Mutating a minibinder against a viral fatty acid hydroxylase domain-containing protein

The target, a fatty acid hydroxylase domain-containing protein from a viral metagenome (possibly just one domain of it): MFDLYSSIQILGGVLFMSTFTSYATCKFYNYPFINPEYSVEKIYNRSKTMVTNLFIVTSETVFLTSNILYPRLDQQPHSLIHSSANIFLYVLCVELFYYTYHIWIHKNPLYKYIHADHHTSINVYPFDTFYINLYDYQFLILSLGVPLMIVKVNMFEHILTLYYYLTYSYLTHSKILGEHHHIHHKKFVYNFCLSIPIFDILFGTYYNNKNNNEKRVI

The starting design, a 69-residue minibinder: SEEIKKMMAEIKKYIEAGQLEKAKELVNKAEDLHDNAEPGDDSEKIYDELDQLEHDTNKPLYERELAAQ

Here is the predicted structure of the unmutated complex.
Amino acid sequence: MFDLYSSIQILGGVLFMSTFTSYATCKFYNYPFINPEYSVEKIYNRSKTMVTNLFIVTSETVFLTSNILYPRLDQQPHSLIHSSANIFLYVLCVELFYYTYHIWIHKNPLYKYIHADHHTSINVYPFDTFYINLYDYQFLILSLGVPLMIVKVNMFEHILTLYYYLTYSYLTHSKILGEHHHIHHKKFVYNFCLSIPIFDILFGTYYNNKNNNEKRVI
Amino acid sequence: SEEIKKMMAEIKKYIEAGQLEKAKELVNKAEDLHDNAEPGDDSEKIYDELDQLEHDTNKPLYERELAAQ
Repeated sequence: MFDLYSSIQILGGVLFMSTFTSYATCKFYNYPFINPEYSVEKIYNRSKTMVTNLFIVTSETVFLTSNILYPRLDQQPHSLIHSSANIFLYVLCVELFYYTYHIWIHKNPLYKYIHADHHTSINVYPFDTFYINLYDYQFLILSLGVPLMIVKVNMFEHILTLYYYLTYSYLTHSKILGEHHHIHHKKFVYNFCLSIPIFDILFGTYYNNKNNNEKRVI
Repeated sequence: SEEIKKMMAEIKKYIEAGQLEKAKELVNKAEDLHDNAEPGDDSEKIYDELDQLEHDTNKPLYERELAAQ
């Protein structure tokens, strides 16, 4: 069994660092982290829901990582090339699982019970990233956790990938890293990848304003 | 930009009237026009309002299609 307090520190540390990086990035680009049209009451109510759900999900994840996932990690250091390949494969695996869940739920009548709460954001901002209910959260945990059983990563590679994916998840709820996920929130039926839209491109669900307006460019 | 503001008001009327297909066509047209216009003082505000109207049009259309399954 992996040490319980170490799992808390790793998961809490990554979440804190991803949130801090996302906030700092927004500040650097003069982009609002929170929708400026949100009332203080709306910010409070969303924050309360997000914190509550986060504590529940983190408790589950700490138990899962301590008892199952982190004992299985590779204990050896890897070369830069080996770590880069592992991180790349791990990111691809996470995105494939999330893409599969995400496209499935958008085509399923259960959408209104599981994923619709996330789509109640009018214009999405990084603050809205984890405004998701507990059911939606379970599929996110599975998308992040199951690839650890497929790709033999060490703890360093896991931490970097988790930090990357969470930070990218925050920033794709803005326009800083592109509009593909922002388009998803507006159109609902395109762009199901959260970070890099590779599986949208491969499977024909990618939407890009440039592709549709290409003839209007000089 | 005054043309786009008139289009935004018309989009709201189509949404309220339940004429969602007309609202969708007009939102797309307004966004194309705004994307091709020179930036002005209120360009970002207009873009945010068009994003809101697009969302308000697409959400009920999507929900209607999902319920029809």

The site combined target lysines (Lys107, Lys175, Lys186, Lys187) with ring-bearing and nonpolar residues (His106, Tyr111, His119, Ile122, Phe188, Val189). The binder met it with helix 3, from Asp48 to Leu66. Nothing here was measured: every structure and binding outcome is a prediction. Each variant was made from the best design so far, the baseline, and compared with it.

1. Think of Q52E with Y62V as a predicted downgrade to binding. Binder Gln52 had rested against target Ile122, while binder Tyr62 had hydrogen-bonded to target His106 and packed against Tyr111, Phe188 and Val189. The variant could not be placed reliably. Valine lacks tyrosine's ring and hydroxyl, but the new charge at 52 may also have mattered.

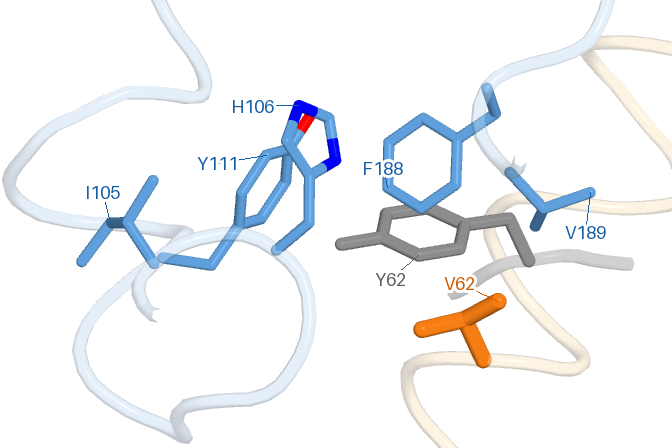
Y62V near target His106, Tyr111, Phe188 and Val189, with the old side chain gray, the new one orange and target residues blue. Only one of the repeated predictions is pictured each time, with dashes for its possible hydrogen bonds; the text goes by what most predictions agree on, which may be fewer bonds.

2. The predicted interface for D48E was about as good as the baseline's. Both residues, on binder helix 3, made a backbone hydrogen bond to target Asn123. Lengthening the side chain while keeping its charge apparently mattered little, and Asp48 stayed.

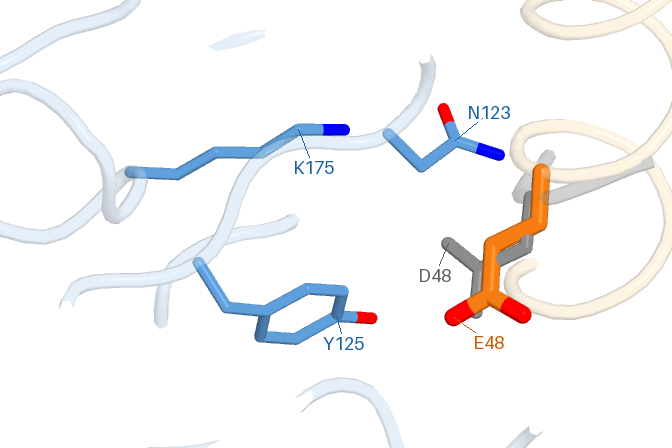
D48E near target Asn123, Tyr125 and Lys175.

3. With N36D and E54P, predicted binding weakened. Binder Asn36, on helix 2, had no lasting target contact, whereas Glu54 had formed salt bridges with target Lys186 and Lys187. No dependable pose emerged. Proline removes that charge and tends to disrupt helices, making E54P the likelier cause, although it was not tested alone.

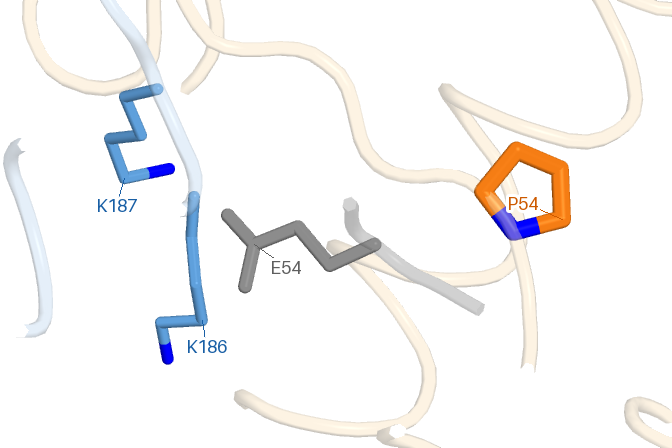
E54P, laid onto the baseline's pose, near target Lys186 and Lys187.

4. Introducing L66V decreased the binder's predicted affinity. Leu66, near the end of helix 3, had lain against target Lys107 and Tyr111, and the variant's placement was uncertain. Valine is also nonpolar, but it is shorter and less suited to helices, so it may have failed to reach this patch.

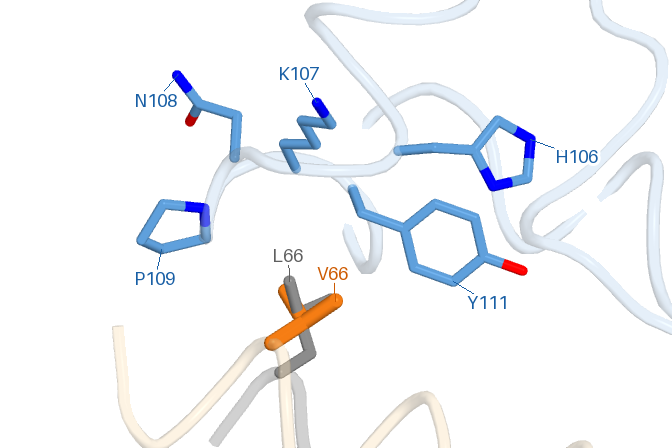
L66V near target His106, Lys107 and Tyr111.

5. Think of Y47K as a predicted upgrade to binding. Binder Tyr47, on helix 3, had only grazed target Lys175 and Lys186. The new lysine sat near Lys186, a pairing of like charges that does not explain the gain. The benefit may have been indirect: binder Lys24 gained a salt bridge with target Glu214, and binder Glu54 now packed against target Lys187. Y47K entered the baseline.

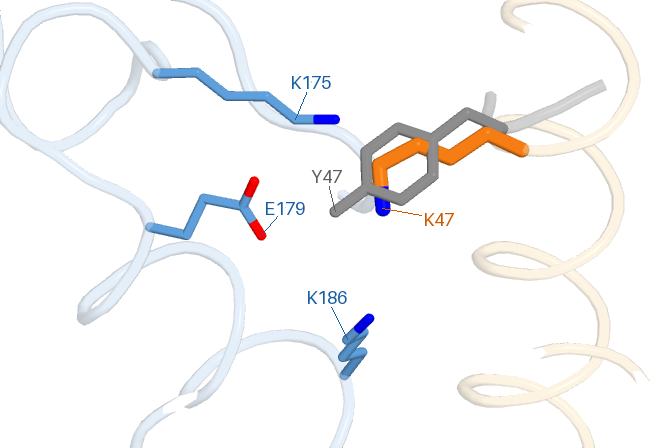
Y47K near target Lys175, Glu179 and Lys186.

6. The predicted interface for Q52K was better than the baseline's. Like the glutamine, binder Lys52 lay against target Ile122, but it also formed a salt bridge with target Glu37. Lysine probably suited this spot because its hydrocarbon stem can cover a nonpolar neighbor while its tip reaches an acid. Q52K was kept, although the Lys24 bridge to target Glu214 disappeared.

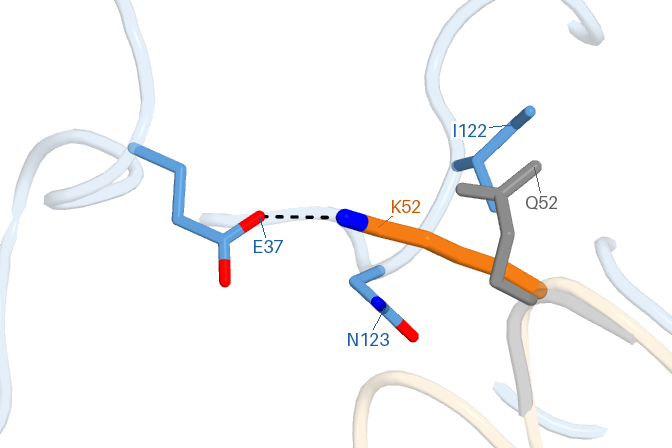
Q52K near target Glu37, Ile122 and Asn123.

7. With D51H and Y62M, predicted binding weakened sharply. Binder Asp51 had formed a salt bridge with target Lys186, and Tyr62 had hydrogen-bonded to target His106 while nestling against Tyr111, Phe188 and Val189. The variant found no convincing pose. It gave up both a negative charge and a polar ring, so neither mutation could be blamed alone.

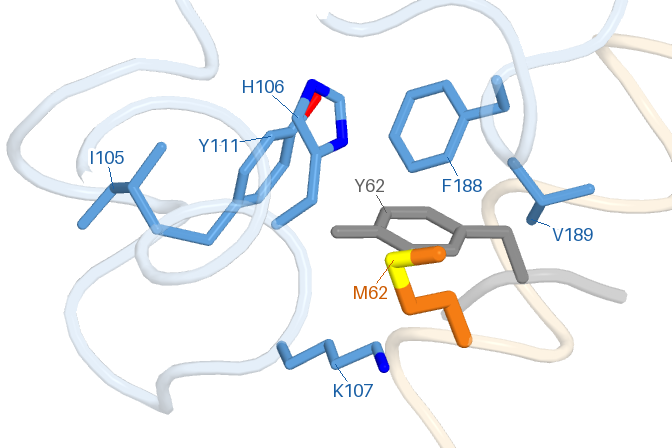
Y62M, made with D51H, near target His106, Tyr111, Phe188 and Val189.

8. Introducing E54Q and Y62M greatly decreased predicted affinity, and again the pose was unreliable. Glutamine is about the size of binder Glu54 but cannot make its salt bridges to target Lys186 and Lys187. Suspicion also fell on Met62, shared with the previous variant, though each time an acid had been removed as well.

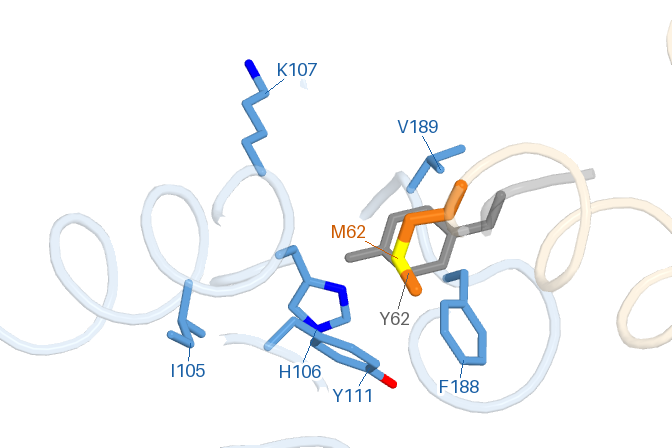
Y62M, made with E54Q, near target His106, Tyr111, Phe188 and Val189.

9. Think of Y62L as a large predicted downgrade to binding. Here a change at binder position 62 was enough on its own to leave the complex without a trustworthy pose. Leucine offers nonpolar bulk but has no flat ring and no side-chain hydrogen bond for target His106. Hydrophobicity alone seemed insufficient here.

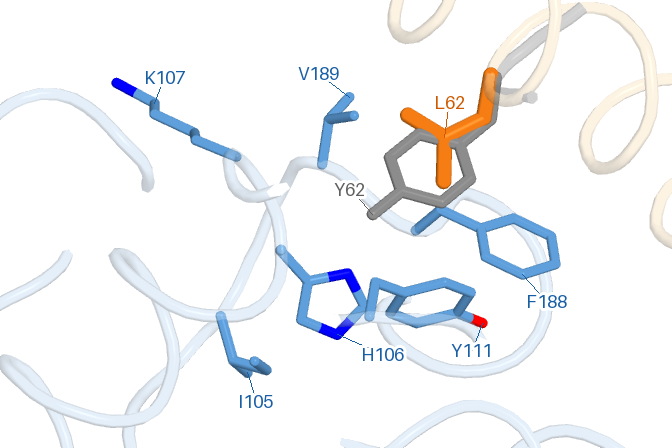
Y62L, laid onto the baseline's pose, near target His106, Tyr111, Phe188 and Val189.

10. The predicted interface for H55D was worse than the baseline's. Binder His55, in helix 3, had hydrogen-bonded to the backbone of target His119 and touched Ile122, Lys186 and Phe188. Aspartate kept the Ile122 contact and formed a salt bridge with Lys186, but lost His119 and Phe188. The binder shifted, breaking its Glu31 bridge to target Lys186 and its Asp48 bond to target Asn123. The new ion pair apparently could not replace a well-seated ring.

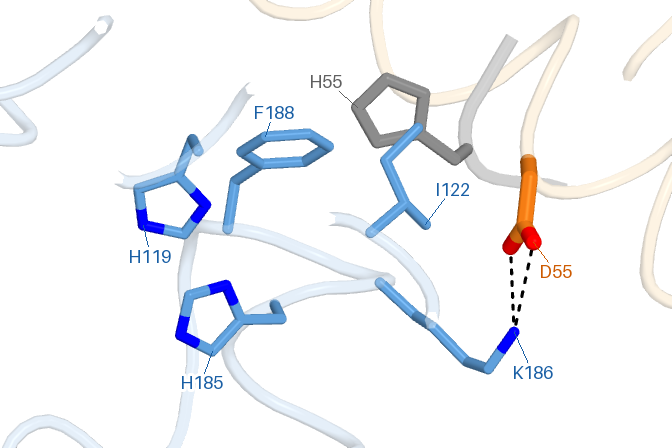
H55D near target His119, Ile122, Lys186 and Phe188.

11. With Y62H, predicted binding improved. Binder His62 kept a hydrogen bond to target His106 and packed against His106, Tyr111 and Phe188, though it gave up tyrosine's bond to the His106 backbone and its contact with Val189. Elsewhere, binder Glu31 gained a salt bridge with target Lys187, while binder Glu49 came near the like-charged target Glu37. A polar ring probably explains why histidine was tolerated, but the local contacts do not explain the gain. Y62H was carried forward.

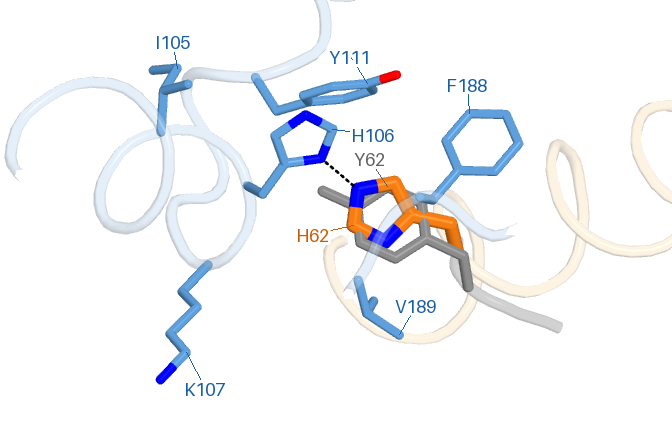
Y62H near target His106, Tyr111, Phe188 and Val189.

12. Introducing N28Y and D48S decreased predicted affinity. On binder helix 2, Tyr28 hydrogen-bonded to target Lys187, which Asn28 had only brushed. Binder Ser48 kept the backbone bond to target Asn123 and added another hydrogen bond to it. However, binder Glu31 lost its bridge to Lys187, and an acid was removed near target Lys175. These losses may have outweighed the new bonds, but the mutations were not tested separately.

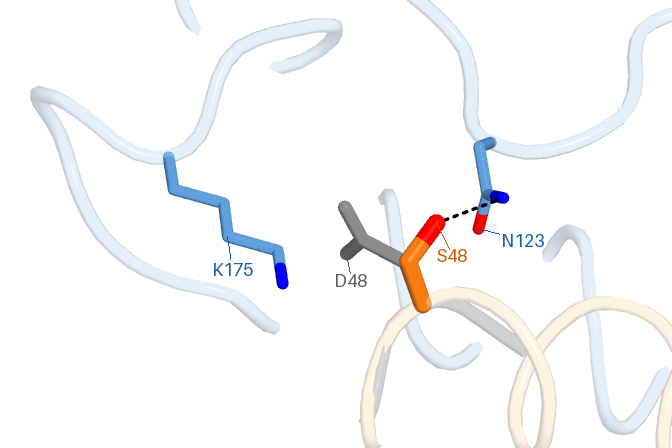
D48S near target Asn123 and Lys175.

13. Think of L66K as a predicted downgrade to binding. Binder Lys66 retained leucine's contacts with target Lys107 and Tyr111, and added packing and a backbone hydrogen bond with His106. The contacts alone would not suggest a loss. A positive charge beside Lys107 may have been costly; together with L66V, this suggested a need for both reach and nonpolar character.

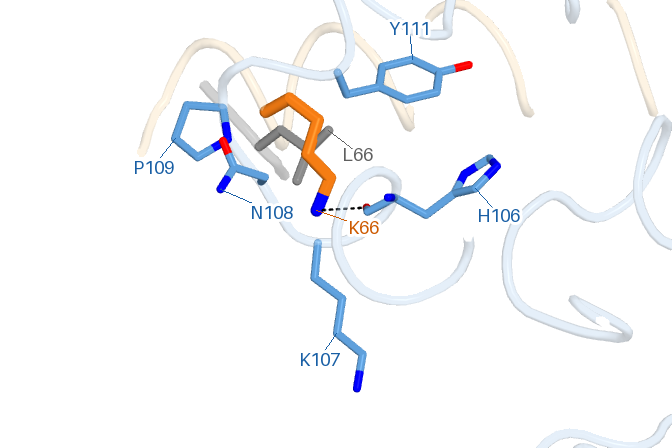
L66K near target His106, Lys107 and Tyr111.

14. The predicted interface for N28L with D56L was better than the baseline's. Binder Leu28, like the asparagine, hardly met target Lys187. On helix 3, however, Leu56 packed against target Ile122, which Asp56 had only skimmed. Binder Lys52 gained a backbone hydrogen bond to target Asn123, and binder His55 gained packing and a backbone bond with target His185, although the Glu31 bridge to Lys187 was lost. Pairing leucine with isoleucine was a plausible source of the gain, but neither mutation was isolated. Both joined the baseline.

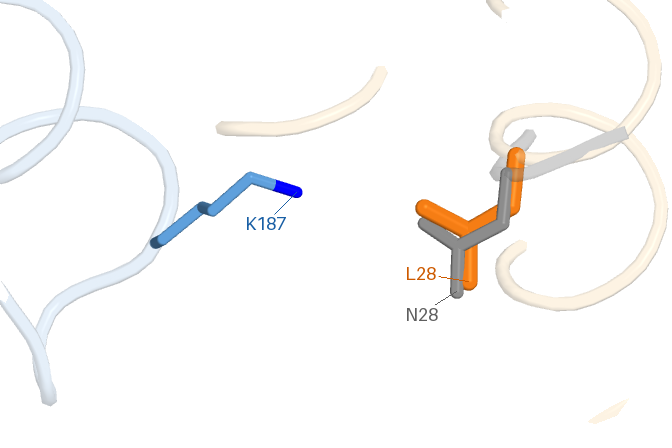
N28L near target Lys187.

15. With D35Y, predicted binding held about steady. Binder Asp35, on helix 2, had no consistent partner, whereas tyrosine reached target Lys210 and Asn213. Those residues lie near the end of the target chain, outside the main site, and touching them seemed to add little. Binder Lys47 also came near the like-charged target Lys175. The mutation was not kept.

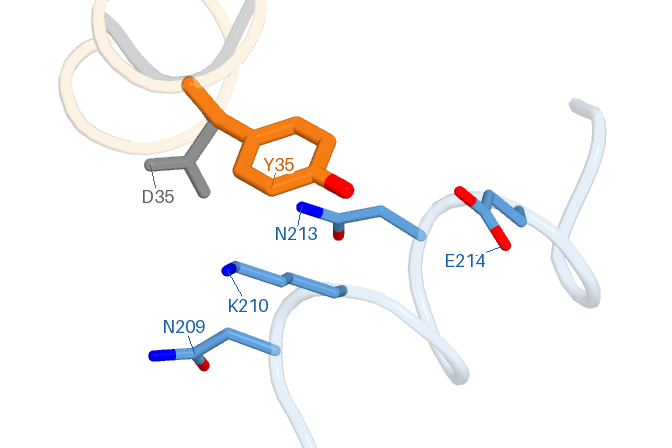
D35Y near target Lys210, Asn213 and Glu214.

16. Introducing D51N decreased predicted affinity. Binder Asp51 had formed salt bridges with target Lys175 and Lys186; asparagine kept the Lys186 packing but offered only a hydrogen bond in their place. Binder Lys52 also lost its bond to target Asn123, and binder His55 its packing against target His185. Because the two side chains are so similar in shape, this pointed to the charge as the important feature.

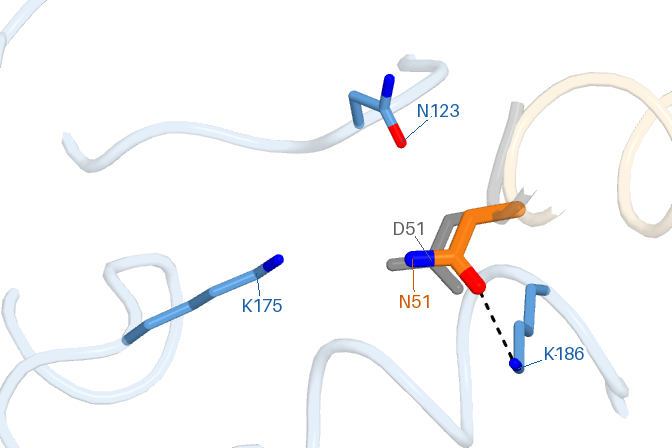
D51N near target Asn123, Lys175 and Lys186.

17. Think of H62Y as a roughly neutral mutation for predicted binding. Restoring the binder's tyrosine recovered the bond to the backbone of target His106 and the contact with Val189, while Tyr111 and Phe188 remained partners. Histidine's earlier advantage did not reappear in this background, so either polar ring seemed to serve. His62 stayed.

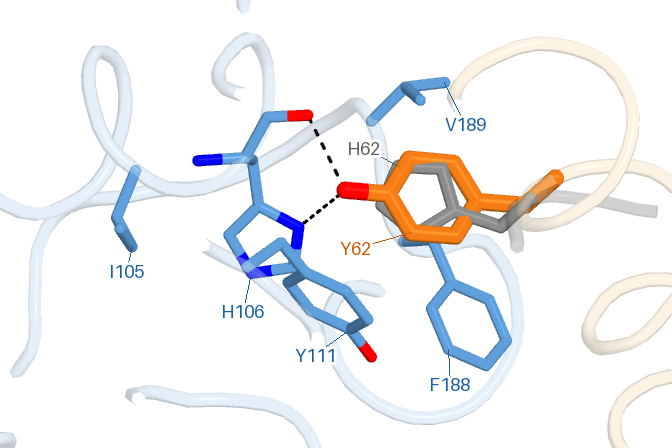
H62Y near target His106, Tyr111, Phe188 and Val189.

The best design was variant 14, carrying N28L, Y47K, Q52K, D56L and Y62H. It had a confidently modelled interface and far better predicted binding than the start.

Its sequence: SEEIKKMMAEIKKYIEAGQLEKAKELVLKAEDLHDNAEPGDDSEKIKDELDKLEHLTNKPLHERELAAQ

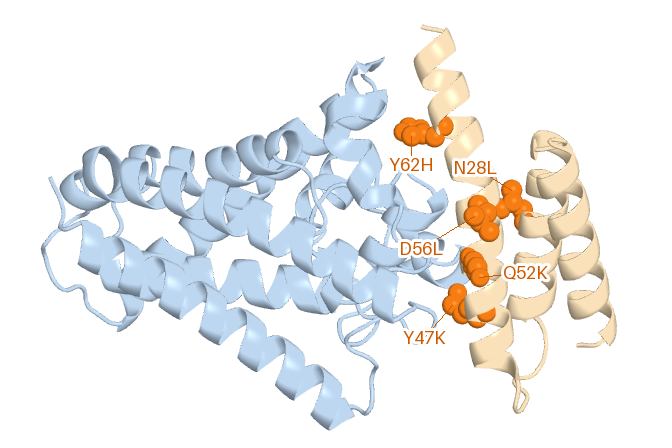
The final complex, with the target pale blue, the binder pale orange and the side chains that differ from the start as orange spheres.

For this target, the predictions favored an interface carried by binder helix 3. They favored acids facing the target's lysines: Asp51 against Lys175 and Lys186, and probably Glu54 against Lys186 and Lys187, though position 54 was never changed alone. Position 48 accepted either acid. Target Ile122 was well served by binder Lys52, which also reached target Glu37, and probably by binder Leu56. Binder Lys47 was favored over tyrosine for unclear reasons.

Farther along the helix, the predictions favored rings that both pack and hydrogen-bond: histidine at 55, against target His119, His185 and Phe188, and histidine or tyrosine at 62, against target His106, Tyr111 and Phe188. Leucine suited position 66, beside target Lys107 and Tyr111.

They argued against neutralizing Asp51, placing aspartate at 55, putting an aliphatic side chain at 62, shortening Leu66 or making it positive, and probably against proline within helix 3. Extra contacts alone did not ensure better predicted binding.